Biochemist: How can a small protein grip a surface where methionines and proline rings lie among charges of both signs? That is the problem at this site on shikimate dehydrogenase (NADP(+)) from Coriobacteriia.

The target sequence is: MSQKTEISGHTHLISLLGSPIRHSMSPATHNLSFEKLDVDSIYVVFDVKQDDLPDIIAAMKRMDGWDGSNVTMPCKQAIIPLLDGLSDSAELMGAVNVLKKEEDGRITGHNTDGTGMMQNIRNHGEEIEGKTITVLGPGGAGSAILVQAALDGAKKVHVFAREGGPSYTRATTLLPRVQEKTGAEMILHAFESKDEMAEAIAESDILINATPVGMGDSAGETPVPAELIKEGMAVADAVYHPRMTQILKDAEAKGCKIIGGIGMMIEQAATGEEIWYGVKMPTQEILDELFPEE

The starting 81-residue minibinder is: RRFGSEFDDLSMEELVNYYMIASELALSDLSDDEAVAEFAEDYGPPDSPLSRTAREFAREVRKNPKKKEEVREFLRILRRM

Folding the sequences together gives this model.
């Protein structure tokens, strides 16, 4: 076991901004990665509210050693007016989970949840380009996923939301903007329209659950009737607790490729380190040490 | 119904954090009023949607021994991470 690098006056800072943050696994994840990569930075959390953000951004701009941040609730939208630029995904999303302090002192905002799922899917041997994809639930995670799927070259993306809900309403404006930007065909459906779901899934190469259905006390529930899942498709779930959700069990019983959500979680963190430092997180080593199966 | 529209903007990590905090408070020795007050420090006033959902969850857990055991197992697994 190697000696830990000593914190010194040369050590830089990456921080998580939001509230509450005490249960985040991001400090453990990134600090282990920095140690393995010999990156002289530490990752800490700052429990901050939306009203604190102007002061936080001003401080970040003045401090040479503060290289970037993650951003979580309730700050992901409120921080945007304070930034000097946004990535395409963050601009389309209207939400930021990564800040980078550029060499010129500008602070740019990014969204890595979508890239995390796309890379998770690729790590399981599936391609995005040219594919037809069904995404269930265009909430925070689902919007990031559908946006990045289109940016990565998906041919068609079916999106399912509850009619009359805020996610459905947001999707009515989001999807045309994504289609215009990327050229992917973006189609909004209501969960209540069972015939549309059967048709969308029947032509899809990849089915992605981005709803919280199947997590925690909804374990055993699924957003998709098992009979709609077909052999030969890949099925991914953004939920990672439990690791084996009901939709994945139903897909496995049909002989599908199943893609658990833990890979999305680690790959979104890996994308953050690429943005901050241009390094490649040793994702499998970190999963093995911090997120063992059992 | 389990996850209403108030959860739409949360990431999966944010949902896990919410559920861990609600679970810890549901299993605590705090009274219902004390648990609600402590949860509100993180997720808004007691009548906000997130606080109300957590209060309903806590009541369900506290009155149901099987549910309480499921919540303990949930926390045990996540704390190993």
């Amino acid at each position: 076991m190697s000696q830990k690098t000593e914190i010194s006056g040369h050590t830089h800072l990456i921080s998580l901004l939001g509230s509450p943050i005490r249960h985040s696994m991001s400090p453990a994840t990134h600090n282990l990665s920095f140690e393995k990569l010999d990156v002289d930075s530490i990752y800490v959390v700052f429990d901050v509210k939306q009203d604190d953000l102007p002061d936080i951004i001003a401080a970040m701009k003045r401090m040479d050693g503060w290289d970037g941040s993650n951003v979580t609730m309730p700050c992901k939208q409120a921080i945007i007016p304070l930034l000097d630029g946004l990535s395409d995904s963050a601009e389309l999303m209207g939400a930021v989970n990564v800040l980078k302090k550029e060499e010129d002192g500008r602070i740019t905002g990014h969204n890595t949840d979508g890239t995390g799922m796309m890379q998770n899917i690729r790590n399981h041997g599936e391609e995005i380009e040219g594919k037809t994809i069904t995404v269930l639930g265009p909430g925070g995670a689902g919007s990031a996923i559908l946006v990045q799927a289109a940016l990565d070259g998906a041919k068609k993306v079916h999106v399912f939301a509850r009619e009359g809900g805020p996610s459905y309403t947001r999707a009515t404006t989001l999807l045309p903007r994504v289609q215009e930007k990327t050229g992917a065909e973006m189609i909004l459906h209501a969960f209540e329209s069972k015939d549309e779901m059967a048709e969308a899934i029947a032509e899809s190469d990849i089915l992605i659950n981005a709803t919280p259905v199947g997590m925690g006390d909804s374990a055993g529930e699924t957003p998709v009737p098992a009979e709609l899942i077909k052999e030969g498709m890949a099925v991914a779930d953004a939920v990672y607790h439990p690791r084996m959700t009901q939709i994945l069990k139903d897909a496995e019983a049909k002989g599908c490729k199943i893609i658990g959500g833990i890979g999305m979680m680690i790959e979104q963190a890996a994308t953050g380190e690429e943005i901050w430092y241009g390094v490649k997180m040793p994702t499998q080593e970190i999963l093995d040490e911090l997120f063992p199966e059992e | 119904r389990r996850f209403g529209s108030e959860f739409d903007d949360l990431s999966m990590e944010e949902l896990v954090n919410y559920y861990m905090i609600a679970s810890e408070l549901a299993l605590s020795d705090l009274s219902d009023d004390e648990a609600v007050a402590e949860f509100a420090e993180d997720y808004g006033p007691p009548d906000s949607p997130l606080s109300r959902t957590a209060r309903e969850f806590a009541r369900e857990v506290r009155k149901n021994p099987k549910k309480k055991e499921e919540v303990r197992e949930f926390l045990r697994i996540l704390r190993r991470m």

Structural biologist: The structures and binding outcomes here are all computed predictions, and none has been measured.

Biochemist: The first trial is K67H, in helix 4, where the binder's lysine forms a salt bridge with target Asp217. Does the variant hold on as well as before?

Structural biologist: Yes, about as well, by prediction. His67 makes no lasting contact, so the bridge seems dispensable. The starting design remains the baseline.

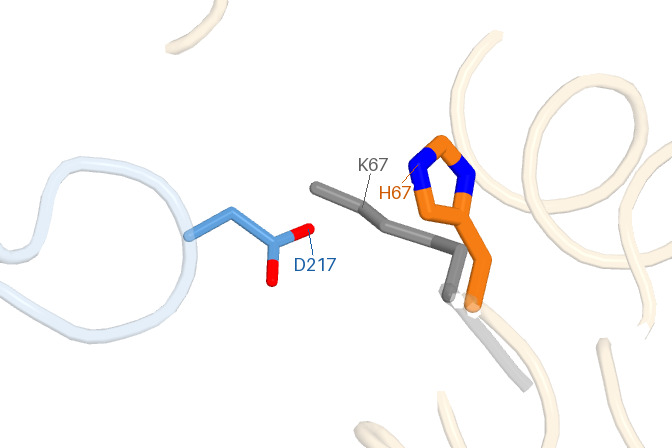
K67H beside target Asp217, with the old side chain gray, the new one orange and target residues blue. Dashes in these pictures mark polar contacts in a single prediction; a bond that most other predictions lack is treated as absent in the text.

Biochemist: The binder's Arg1, in the opening loop, has no stable partner. R1V would impair recognition: true?

Structural biologist: Not true; predicted recognition improves greatly. Val1 hydrogen-bonds through its backbone to target Asp217, and binder Phe3 and Val16 gain contact with target Met215. Valine may favour an extended backbone suited to this pairing. R1V joins the baseline.

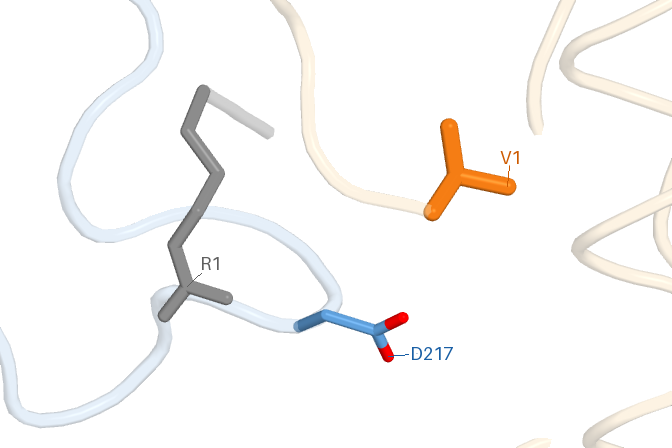
R1V near target Asp217, with the old binder overlaid on the new pose.

Biochemist: Binder Tyr19, in helix 1, rests against target Met215 and Gly216, while Arg76 in helix 4 has no regular contact. Does Y19L+R76S favour or disfavour binding?

Structural biologist: Neither, in the model, so the baseline stands. Leu19 only grazes target Gly216, and Ser76 stays unengaged. Small gains elsewhere may offset the lost ring.

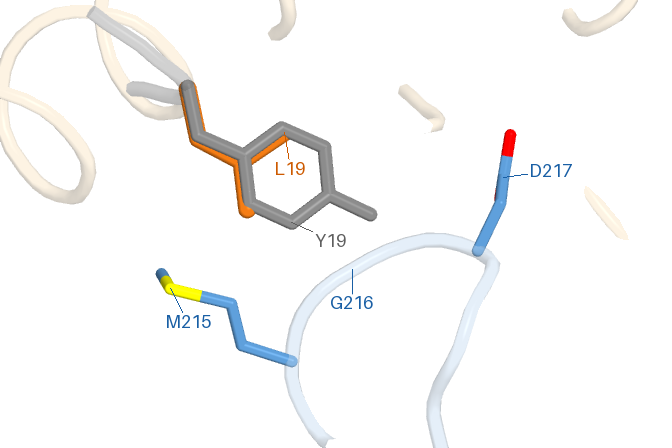
Y19L with target Met215, Gly216 and Asp217.

Biochemist: The binder's loop residue Leu10 lies against target Met73, and its Arg80, in helix 4, brushes target Leu290, Pro292 and Glu294. Does L10V+R80I hold on as well?

Structural biologist: No, it is predicted to hold far less well and is dropped. It has no reliable bound position, so contacts cannot explain the loss, and neither mutation can be singled out.

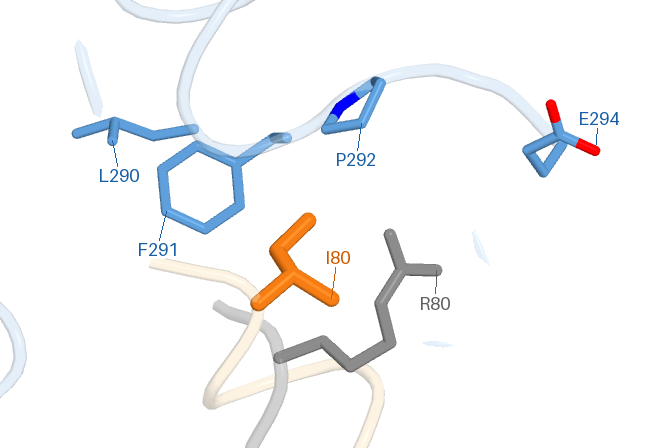
R80I with target Leu290, Phe291, Pro292 and Glu294.

Biochemist: The binder's loop residue Arg2 touches target Asp217 and pairs with target Glu221; Met20 in helix 1 meets target His23. Would R2L+M20R impair recognition?

Structural biologist: Yes, severely, by prediction, so neither is kept. Arg20 adds a hydrogen bond to the His23 backbone, but Leu2 disengages and binder Val1 loses its bonds to Asp217. A loosened N-terminus is a plausible cause, though the mutations are not separated.

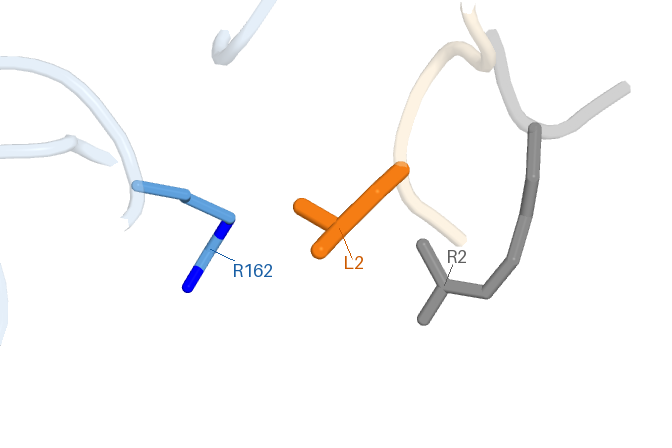
R2L near target Arg162, with the old binder overlaid on the new pose.

Biochemist: Gly4, in the binder's loop, has no persistent target contact. Is G4E favourable or unfavourable?

Structural biologist: Strongly unfavourable for modelled binding, so glycine stays. Glu4 finds no partner either, and the contacts offer no explanation. Perhaps the loop needs backbone angles that glycine adopts most easily.

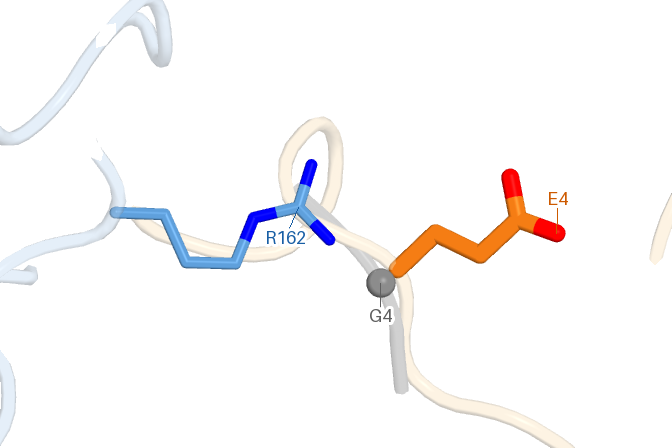
G4E near target Arg162.

Biochemist: Back to binder Lys67 and its bridge to target Asp217. Does K67D hold on as well as the baseline?

Structural biologist: No, its predicted hold is much weaker, and lysine stays. Asp67 has no steady partner, and binder Val1 loses its backbone-to-backbone bond with Asp217. Since histidine gives up the bridge harmlessly, repulsion between the two carboxylates is the likelier problem.

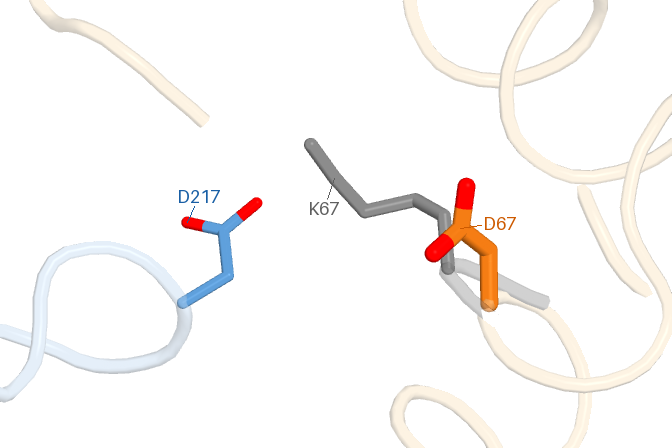
K67D beside target Asp217.

Biochemist: Binder Ile21, in helix 1, sits against target Pro20 and His23. I21Q would impair recognition: true?

Structural biologist: Not true; computed recognition stays about steady, and the baseline is unchanged. Gln21 keeps the His23 contact and loses Pro20, suggesting that this spot tolerates a polar side chain.

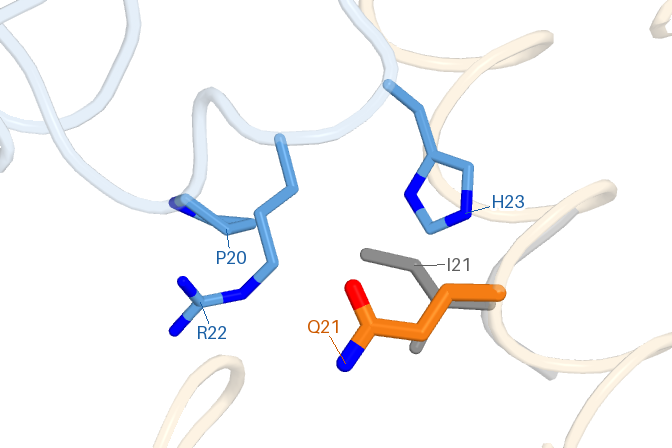
I21Q with target Pro20, Arg22 and His23.

Biochemist: Binder Glu14, in helix 1, hydrogen-bonds to target Thr72 and the Met73 backbone, leans on that methionine and pairs with target Lys76. Does E14N favour or disfavour binding?

Structural biologist: It disfavours predicted binding and is set aside. Asn14 keeps the Thr72 bond and Met73 packing, but loses the backbone bond and salt bridge. A shorter, neutral amide probably lacks the reach and charge to serve all three partners.

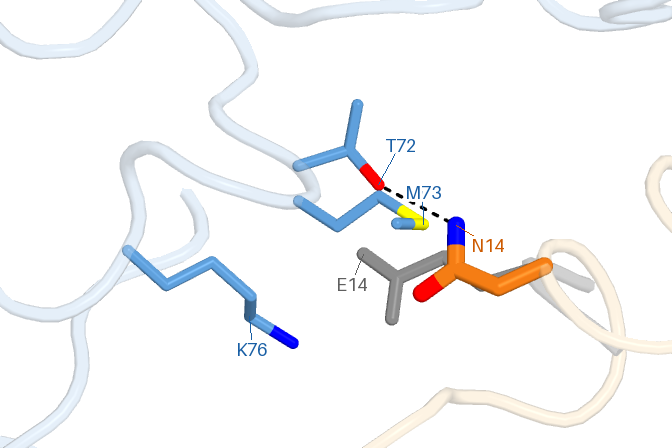
E14N with target Thr72, Met73 and Lys76.

Biochemist: The binder's loop residue Phe3 covers target Pro212 and Met215. Does F3M hold on equally well?

Structural biologist: No, less well in the model, so phenylalanine remains. Met3 keeps Pro212 and gains a backbone hydrogen bond to target Arg162, but leaves Met215, while binder Val1 releases target Asp217. The rigid ring may both span the patch and position the N-terminus.

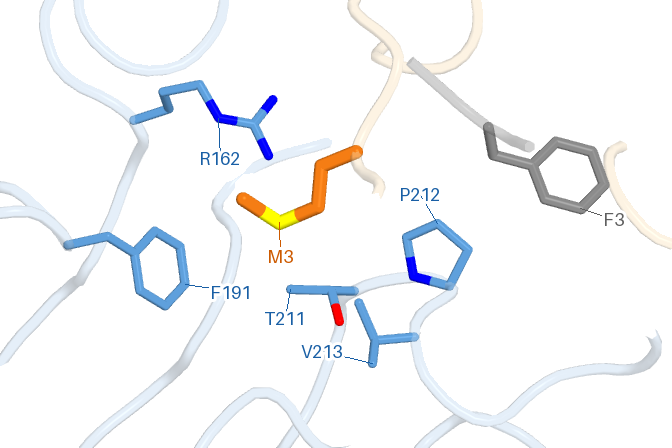
F3M with target Arg162, Thr211 and Pro212, the old binder overlaid on the new pose.

Biochemist: Ser5, in the same binder loop, touches target Pro166. Is it true that S5D would impair recognition?

Structural biologist: No, recognition is expected to improve. Asp5 keeps that contact and adds a salt bridge to target Arg162, the likely source of the gain. Compare G4E next door: an acid apparently needs the right placement. The baseline now carries R1V+S5D.

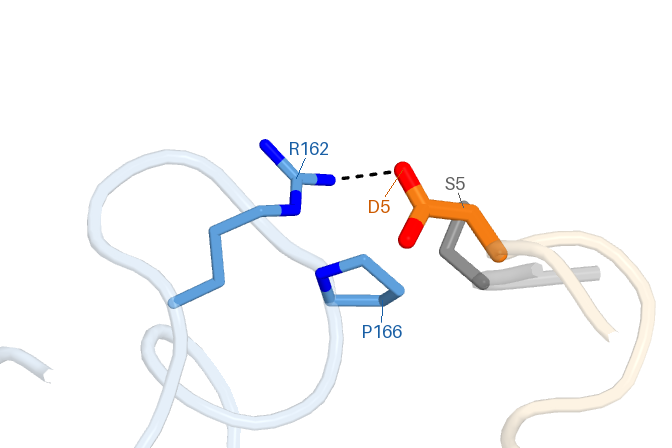
S5D with target Arg162 and Pro166.

Biochemist: The binder's loop residue Asp8 hydrogen-bonds to target Gly140 and Ser167, touches Pro166 and bridges to Arg170. Binder Glu14 still engages target Thr72, Met73 and Lys76. Does D8N+E14W help or hinder binding?

Structural biologist: It greatly hinders predicted binding and is discarded. No dependable pose emerges, so there are no new contacts to read. Removing two paired charges and inserting a bulky indole could each contribute.

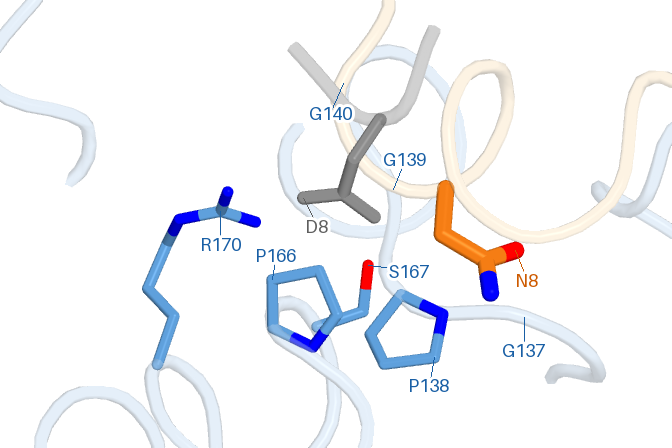
D8N with target Gly140, Pro166, Ser167 and Arg170.

Biochemist: Binder Leu78, in helix 4, rests on target His241. Does L78P hold on as well as before?

Structural biologist: No, its computed hold is weaker, and leucine stays. Pro78 loses His241, and even the binder's N-terminus gives up hydrogen bonds to target Asp217. Proline lacks the amide hydrogen a helix uses, so it may distort this one and shift the fit.

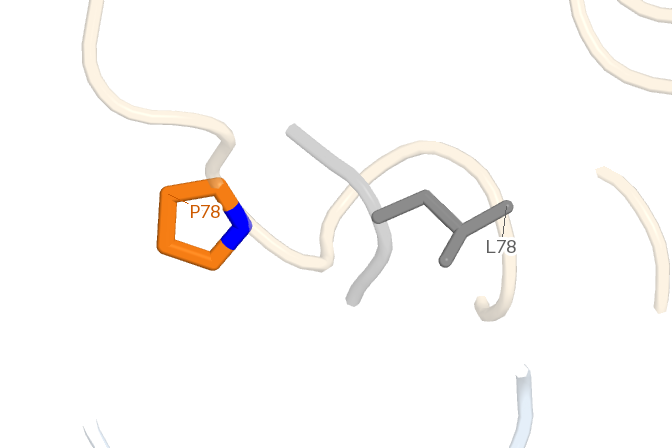
L78P, with the old binder overlaid on the new pose and no target residue near enough to draw.

Biochemist: Binder Met12, in helix 1, nestles against target Ala238, Val239 and Tyr240. M12V would impair recognition: true?

Structural biologist: True, by prediction, so methionine is retained. Val12 no longer reaches Val239, and binder Asp8 loses its bridge to target Arg170. The short, branched side chain probably fills this space less well.

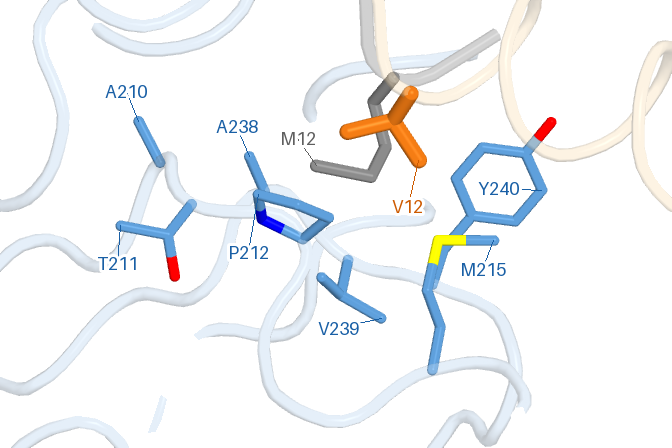
M12V with target residues including Ala238, Val239 and Tyr240.

Biochemist: Binder Leu10 contacts target Met73, and Phe74 in helix 4 lies against target His241. Does L10F+F74D favour or disfavour binding?

Structural biologist: It favours predicted binding, and both enter the baseline. Phe10 stays against Met73, while Asp74 hydrogen-bonds to His241, although a few contacts elsewhere lapse. Aromatic rings suit methionine sulfur, and carboxylates accept hydrogen bonds from histidine, so either mutation or both could be responsible.

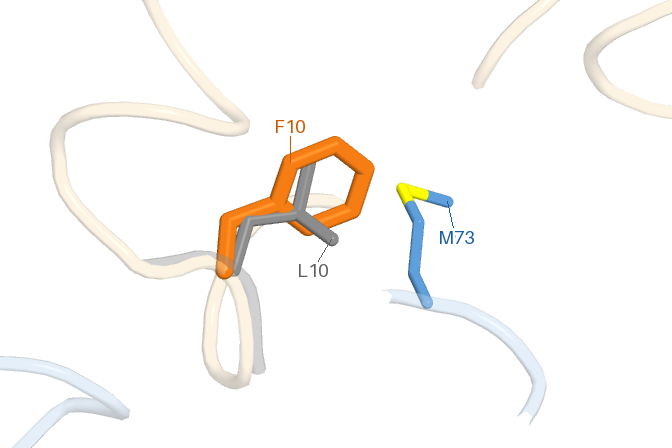
L10F beside target Met73.

Biochemist: Which design ranks best overall?

Structural biologist: R1V+S5D+L10F+F74D, which ranks far above the start and has a confidently predicted interface.

Its sequence is: VRFGDEFDDFSMEELVNYYMIASELALSDLSDDEAVAEFAEDYGPPDSPLSRTAREFAREVRKNPKKKEEVREDLRILRRM

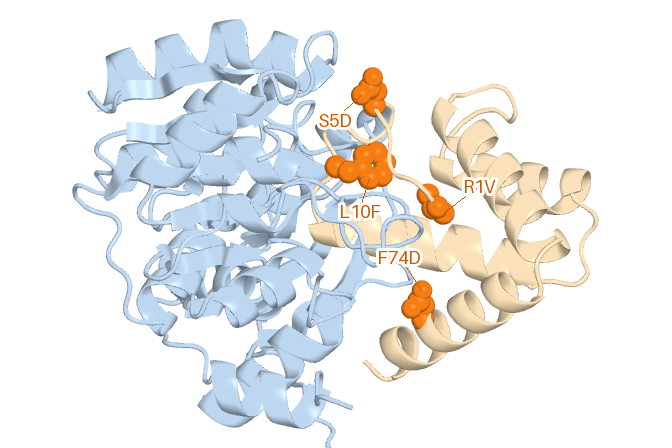
The final complex, with the target pale blue, the binder pale orange and side chains that differ from the start as orange spheres.

Biochemist: So what does this target want from a binder?

Structural biologist: The predictions favour a closely fitted opening loop: valine at 1 with its backbone bonded to target Asp217, arginine at 2 by target Glu221, an aromatic ring at 3 over target Pro212 and Met215, and glycine at 4. They favour acids at binder positions 5, 8 and 14, facing target Arg162, Arg170 and Lys76 respectively. Nonpolar packing comes from a long side chain at 12 against target Ala238 to Tyr240, a large one at 10 against target Met73, and leucine at 78 against target His241, which can also bond to an aspartate at binder position 74. The evidence for 2, 8, 10 and 74 rests on contacts and paired mutations.

Binder positions 19, 21 and 76 look more forgiving. The models argue against an acid at 67 near target Asp217, glutamate at 4, proline at 78, and shorter side chains at 12 or 14.